Substitutions in an antibody Fv against a glutaredoxin domain

The target is a glutaredoxin domain-containing protein from Candidatus Comchoanobacteraceae, possibly just one domain of it: MSVKIVLYSKSHCPYCVYAANLLNDLNLSFEEVKLKNDYEAIQALVERTGMRTLPQIFINDQLIGGYDDLKGLHDSGELSKMVS

The starting Fv is: VH: DVQLQESGPSLVKPSQTLSLTCSVTGDSVTSRLWSWIRKFPGNRLEYMGFVSTEGRTGYNPSLKSRISITRDTSKNQYYLDLNSVTTEDTATYYCANNEFDYWGQGTLVTVSA VL: DIVLTQSPATLSVTPGNSVSLSCRASQSVEEFLHWYQQKSHESPRLLIKYADRLASGIPSRFSGSGSGTDFTLSINSVETEDFGMYFCQQSDTNLLTFGGGTKLEIK

The two are predicted to dock like this:
């Protein structure tokens, strides 16, 4: 147990599904936090991160961004280093 | 009752750094996301960037490496630094919270030789 | 960047009449569209959040509607204190953008 991954998501979010699928394809365990469809929960996350889109992905408590950011780290080989 | 107040120079020369302070009262500077917005002559509003409760920053790509937003928890203030200004940066500068229900009064900054 | 186009640029109205102001987004922003009033020499004032939710302390003669790309701010029975600039703003993307504004002026 050496890496903590948290995926913040909501219903009806295609990029949230893409992010989860990528993590699963790489056999990376993660906690998924599904936000309720209310603006208070989303705004509370925005206050912390400044990021207004979902998904929001944290690795070892560091915000790495959304799906495109996760995919970019994977494609560059940097994700493999962060999770090892 | 949160109150925001901008302060800083009203006149800055081209190529210099514009530095503004937002003083926050009625809440901690670490308890909310805080933003900088500017309004150009002609009523065009532009979002400039933020500092979050966790201290993360994010900036309008049009301002790229020219902008820096920082905060000082001991003074309960947050700051705007805009480098290498030109006359195109002449605007009224506002500080505001995340939901934009609290705004400062605004401070006009003129960039002129 | 999401471009918000407001129309008309200027709207002249006699107090007591009702008006509608338009904001059109270049792509869907769902319900993440907000409306502000700004009078001369004042800071913007939040009127409507999330397309149709009246902000605290705002008179009920203001209302909002729409979703996706087409949004409307309605002012029922305009009062003399309502004249000024009105802006829409979207928060669906990380880069917040504002419309160009509509000036509401006395006819």

The heavy chain meets target Glu47 and Arg48, at the end of a helix, along with nearby Gln43, Thr49, Gly50 and Leu63. The light chain covers target Tyr39, and both chains reach target Arg52 in a loop.

All structures and binding changes here come from computation, not laboratory measurement. Numbering is sequential along each chain, and each step is compared with the parent, the best design so far.

Problem: Light Tyr50 in CDR-L2 rests against target Tyr39. What does Y50R do?

Solution: Predicted affinity is higher, and the variant becomes the parent. Arginine keeps the Tyr39 contact. Its flat, charged end may suit the aromatic ring, though the contacts alone do not explain the gain.

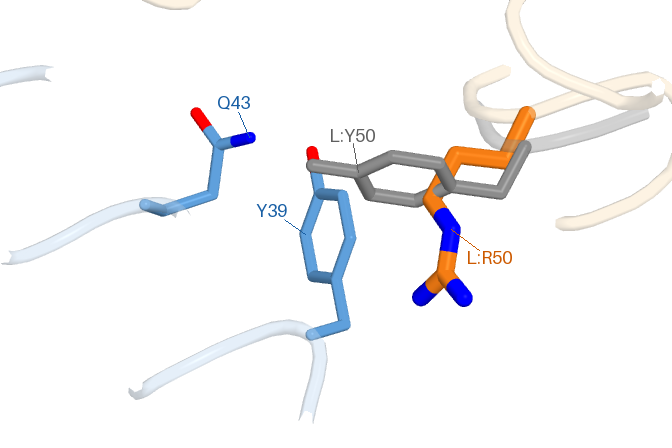
Light Y50R beside target Tyr39 and Gln43, with the old side chain gray, the new one orange and target residues blue. Dashes in these pictures mark polar contacts in a single prediction; some don't hold up in repeat predictions, and the text doesn't count them.

Problem: Heavy Glu54 in CDR-H2 lies against target Arg48 and forms a salt bridge with it. How does E54L fare?

Solution: It brings a large predicted loss, so Glu54 stays. The model cannot place the variant reliably. Leucine offers nonpolar contact but no counter-charge, suggesting that the salt bridge matters.

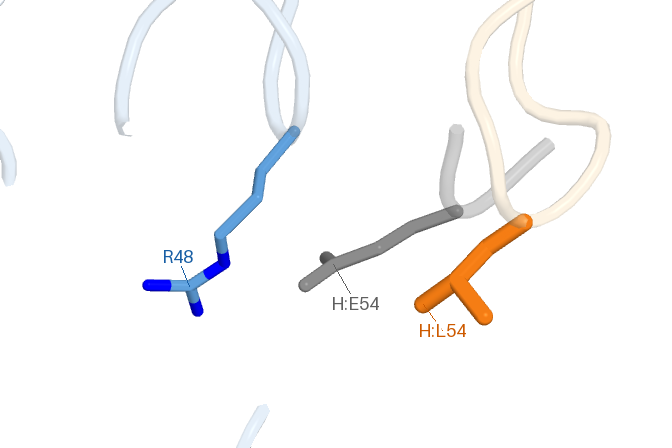
Heavy E54L, overlaid on the parent's pose, with target Arg48.

Problem: Light Phe32 in CDR-L1 also touches target Tyr39. What follows from adding a hydroxyl with F32Y?

Solution: The variant is far less likely to bind, by the model, and is dropped. The pose shifts, light Tyr32 has no consistent target contact, and heavy Ser52 loses its contact with target Thr49. The hydroxyl may be hard to accommodate in the original arrangement.

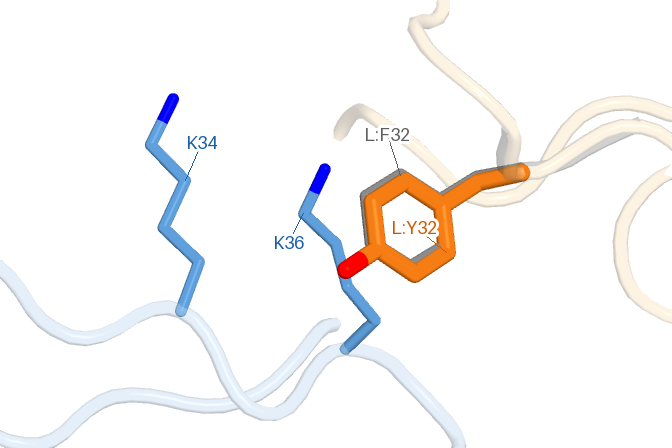
Light F32Y, with the parent overlaid on the variant's pose, near target Lys34 and Lys36.

Problem: Heavy Thr53 in CDR-H2 touches target Glu47 and hydrogen bonds to its backbone through both main chain and side chain. What is the effect of T53Y?

Solution: The calculation strongly disfavors it, and the parent stands. No dependable pose emerges. Where backbones approach this closely, tyrosine is probably too large, and its hydroxyl too distant to replace threonine's.

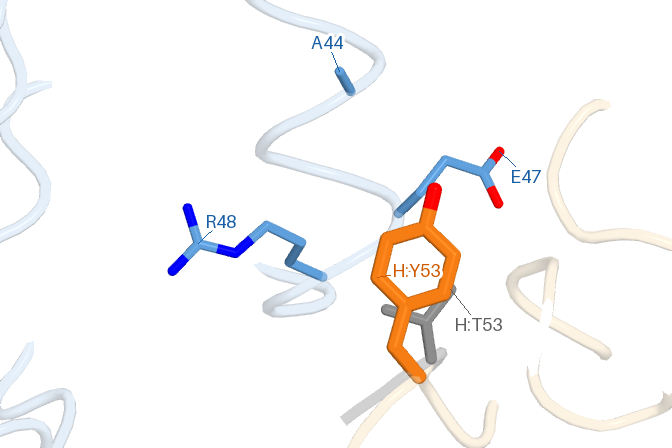
Heavy T53Y, overlaid on the parent's pose, with target Ala44, Glu47 and Arg48.

Problem: Heavy Leu33 in CDR-H1 sits against target Glu47 and hydrogen bonds to it through the main chain. What happens with L33R?

Solution: Predicted affinity is much lower, and the substitution is discarded. The complex is no longer modelled with confidence. Despite the nearby acid, arginine may force a long, charged side chain into a confined space.

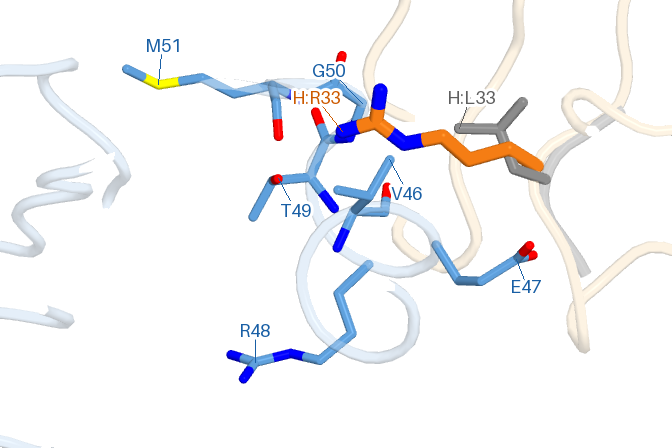
Heavy L33R, overlaid on the parent's pose, with target Val46 through Met51.

Problem: How does L33I, an isomer swap at the same heavy-chain contact with target Glu47, compare?

Solution: It is computed to be highly unfavorable, so leucine remains. The binding arrangement is uncertain. Isoleucine branches right beside the backbone, which could disturb the fit or the main-chain hydrogen bond.

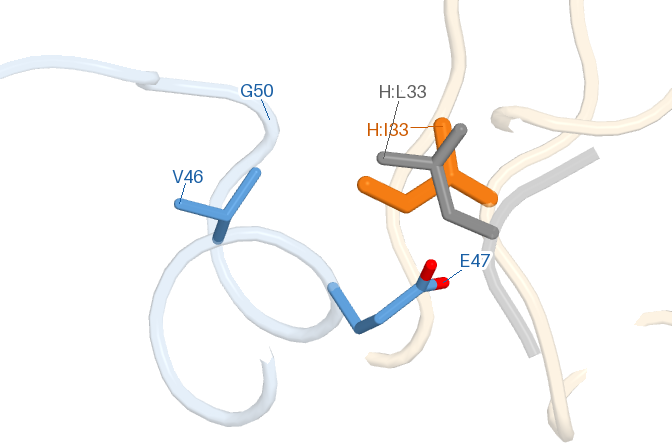
Heavy L33I with target Val46, Glu47 and Gly50.

Problem: Light Asn94 in CDR-L3 hydrogen bonds to the backbone of target Arg52. What does N94W bring?

Solution: The result is a large predicted loss, and Asn94 is kept. The model finds no convincing placement. A bulky indole probably cannot reproduce the small amide's approach to the target loop.

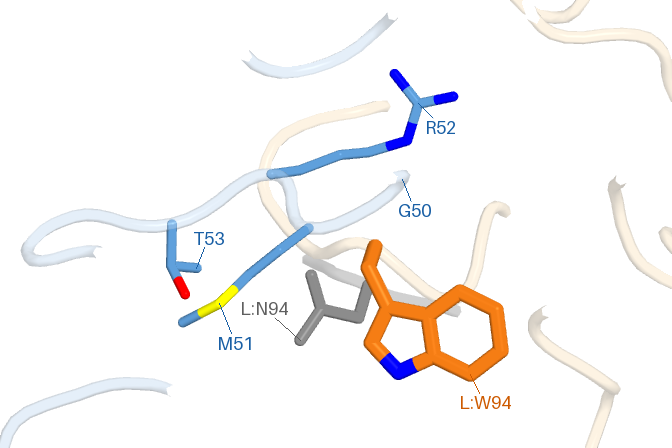
Light N94W, overlaid on the parent's pose, with target Gly50 through Thr53.

Problem: Heavy Leu33 still lies against target Glu47. How does L33M fare?

Solution: Predicted affinity is about the same, and the parent is retained. Methionine preserves the Glu47 contact and hydrogen bond and also reaches target Val46 and Gly50, while heavy Glu54 gains a backbone-to-backbone hydrogen bond with target Arg48. A flexible, unbranched, nonpolar chain seems to fit, but extra contacts need not improve the prediction.

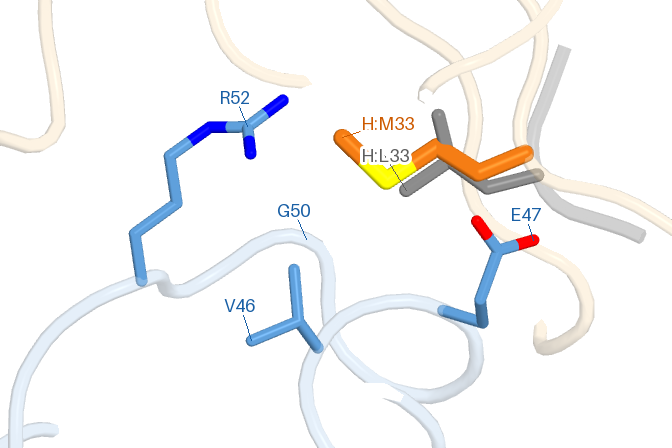
Heavy L33M with target Val46, Glu47, Gly50 and Arg52.

Problem: What if L33F puts a ring in place of heavy Leu33, beside target Glu47?

Solution: The calculation strongly disfavors it, and it is set aside. No reliable pose results. Taken together, the variants here suggest room for a medium aliphatic chain, but not for a ring, a charge or branching beside the backbone.

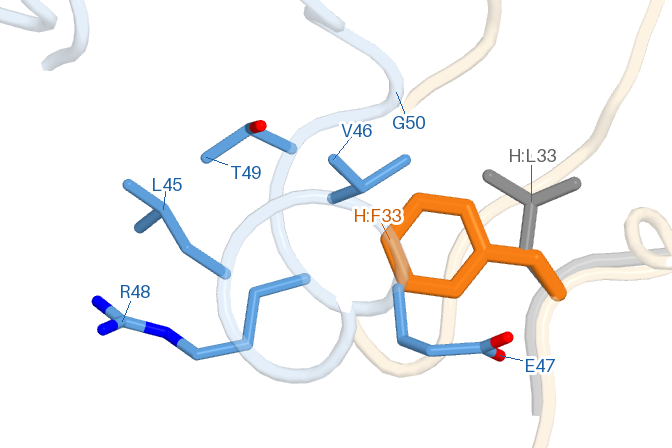
Heavy L33F, overlaid on the parent's pose, with target Leu45 through Gly50.

Problem: Heavy Ser52 in CDR-H2 hydrogen bonds to the backbone of target Arg48 and touches Arg48 and Thr49. What does S52E do?

Solution: Binding is far less likely, by the model, so serine stays. The variant has no trustworthy pose. Glutamate is longer and cannot donate a hydrogen bond to a backbone carbonyl, which may outweigh any attraction to Arg48.

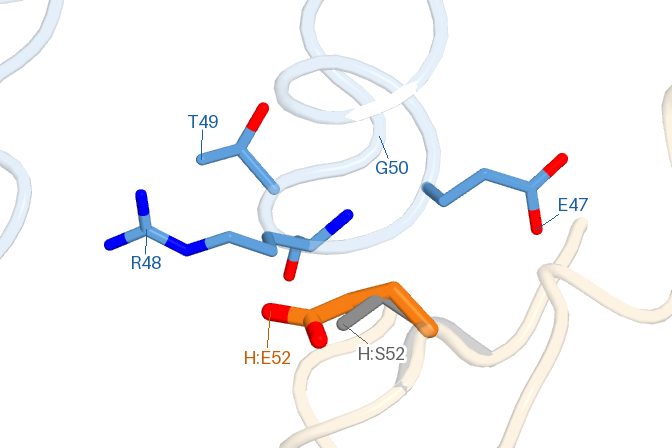
Heavy S52E, overlaid on the parent's pose, with target Glu47 through Gly50.

Problem: Heavy Trp34 in CDR-H1 makes no consistent contact with the target. What comes of W34R?

Solution: It is computed to be favorable, and this design becomes the parent. Heavy Arg34 makes no consistent contact either, but heavy Arg32 gains a salt bridge with target Glu47. The effect is probably indirect, through a small rearrangement of the loop.

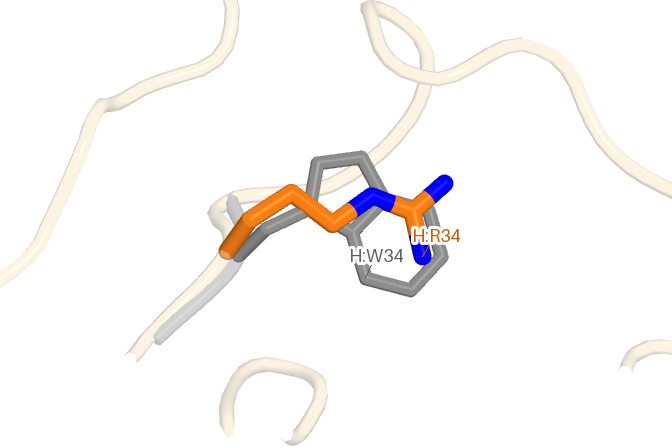
Heavy W34R, with no target residue close enough to be drawn.

Problem: Heavy Ser52 now touches target Thr49 and still bonds to the Arg48 backbone. What happens when S52G removes its side chain?

Solution: There is a predicted loss, and the parent holds. Glycine only grazes target Glu47 and Arg48. New contacts form between heavy Phe50 and target Thr49 and between light Asn94 and target Met51, but apparently do not make up for the missing hydroxyl.

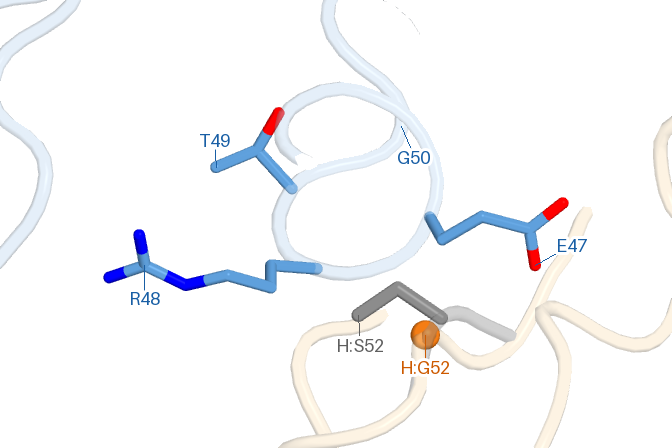
Heavy S52G with target Glu47 through Gly50.

Problem: Light Ser91 in CDR-L3 just brushes target Arg52. What is the effect of S91Y?

Solution: The prediction is essentially unchanged, and the substitution is not carried forward. Tyrosine lies against target Tyr39 and hydrogen bonds to it. There seems to be room for a ring, but the contacts do not explain why it brings no benefit.

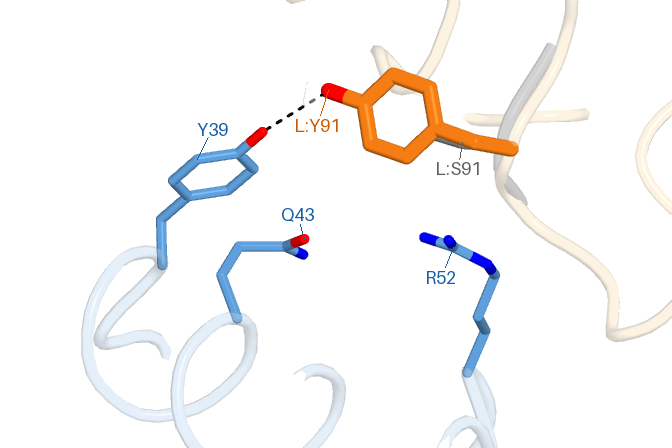
Light S91Y with target Tyr39, Gln43 and Arg52.

Problem: Heavy Thr53 bonds to the backbone of target Glu47. How does the polar replacement T53N compare?

Solution: Predicted affinity is lower, so threonine stays. Asparagine keeps the backbone-to-backbone bond and touches target Glu47 and Arg48, but the side-chain hydrogen bond disappears, as does heavy Ser52's contact with target Thr49. The position appears to need a short-reach hydroxyl.

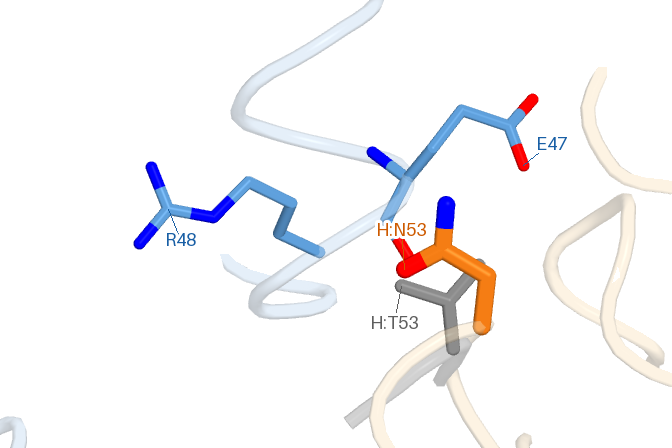
Heavy T53N with target Glu47 and Arg48.

Problem: What does S52H do where heavy Ser52 meets target Thr49 and the Arg48 backbone?

Solution: It is computed to be strongly unfavorable and is dropped. The model cannot settle on a pose. Histidine can donate a hydrogen bond, but like glutamate it is probably too big for this space.

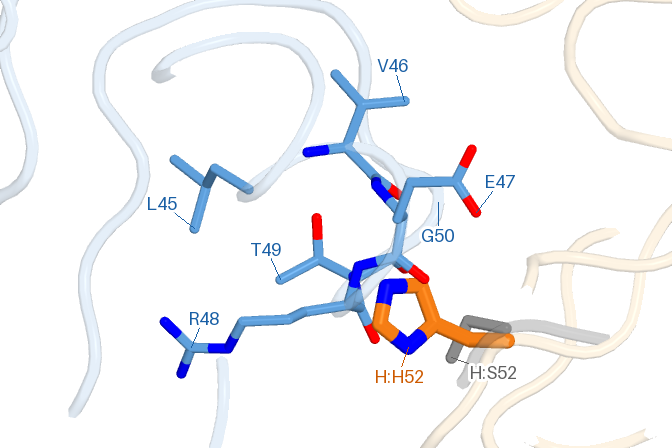
Heavy S52H, overlaid on the parent's pose, with target Leu45 through Gly50.

Problem: Heavy Phe50 in CDR-H2 covers target Gly50. How does F50M fare?

Solution: The calculation rates it about level with the parent, which is kept. Methionine maintains the contact, and heavy Glu54 gains the backbone bond to target Arg48. Nonpolar cover for the glycine seems sufficient, with or without a ring.

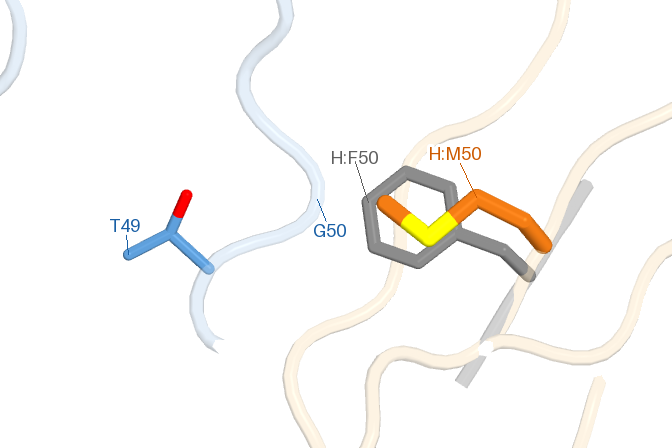
Heavy F50M with target Thr49 and Gly50.

Problem: Heavy Arg56 in CDR-H2 lies across target Thr49 and Leu63. What follows from R56Y?

Solution: The variant is more likely to bind, by the model, and becomes the parent. Tyrosine keeps both contacts and adds a hydrogen bond to the Leu63 backbone; its ring plausibly suits this largely nonpolar patch better than a charge. Heavy Glu54 also gains the backbone bond to target Arg48, though that brought no benefit in earlier steps.

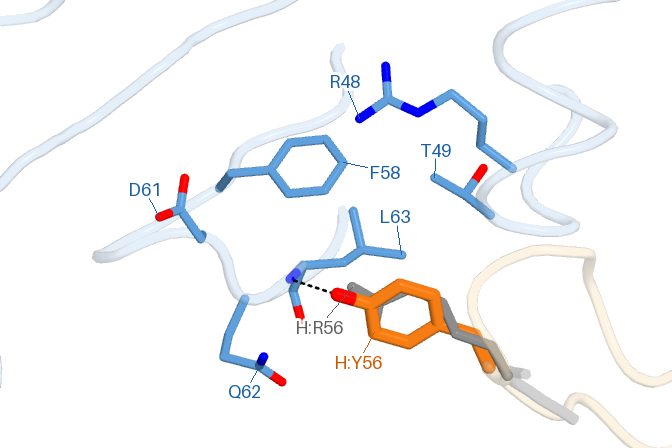
Heavy R56Y with target Arg48, Thr49, Phe58, Asp61, Gln62 and Leu63.

Problem: Light Leu96 in CDR-L3 rests against target Arg52. What does L96Y do?

Solution: The calculation disfavors it, and leucine remains. Tyrosine still touches Arg52 but adds no hydrogen bond. The ring may fit less comfortably, though the contacts give no clear reason.

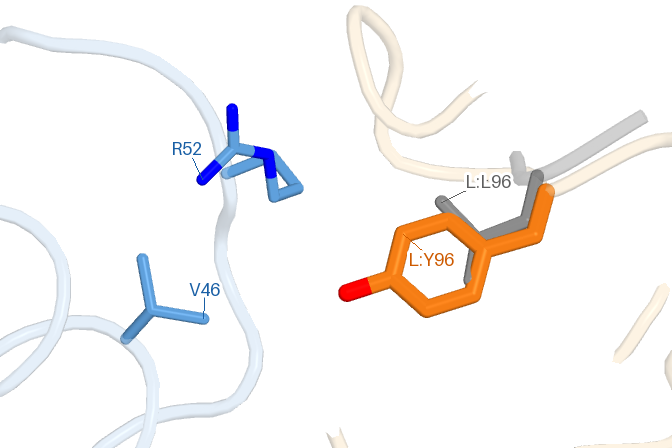
Light L96Y with target Val46 and Arg52.

The best design overall combines light Y50R with heavy W34R/R56Y. It shows a large predicted gain over the start and has a confidently modelled interface: VH: DVQLQESGPSLVKPSQTLSLTCSVTGDSVTSRLRSWIRKFPGNRLEYMGFVSTEGYTGYNPSLKSRISITRDTSKNQYYLDLNSVTTEDTATYYCANNEFDYWGQGTLVTVSA VL: DIVLTQSPATLSVTPGNSVSLSCRASQSVEEFLHWYQQKSHESPRLLIKRADRLASGIPSRFSGSGSGTDFTLSINSVETEDFGMYFCQQSDTNLLTFGGGTKLEIK

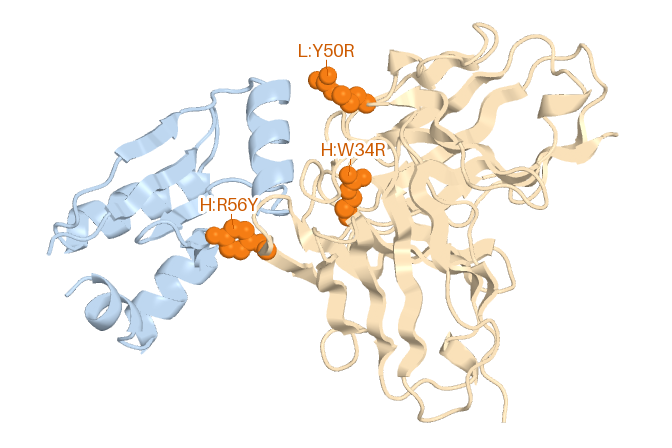
The final complex, with the target pale blue, the binder pale orange and side chains that differ from the start as orange spheres.

The predictions favor a close, polar fit around target Glu47 and Arg48. Heavy Ser52 and Thr53 supply short hydroxyl side chains for the target backbone, while heavy Glu54 pairs with Arg48. Target Glu47 takes a salt bridge from heavy Arg32, seen once heavy position 34 is arginine, and hydrogen bonds from heavy Asn98 and the Leu33 backbone. Heavy position 33 suits leucine or methionine.

Around this core, the model favors phenylalanine or methionine at heavy position 50 over target Gly50, and tyrosine at heavy position 56 against target Thr49 and Leu63. Target Tyr39 suits light Phe32 and Arg50. Target Arg52 is met by light Leu96 and the amides of light Asn94 and heavy Asn98.

The calculations argue against bulk at heavy positions 52 and 53 or light position 94, glycine at heavy 52, asparagine at heavy 53, and loss of the acid at heavy 54. They also disfavor arginine, isoleucine or phenylalanine at heavy 33, and tyrosine at light 32 or 96.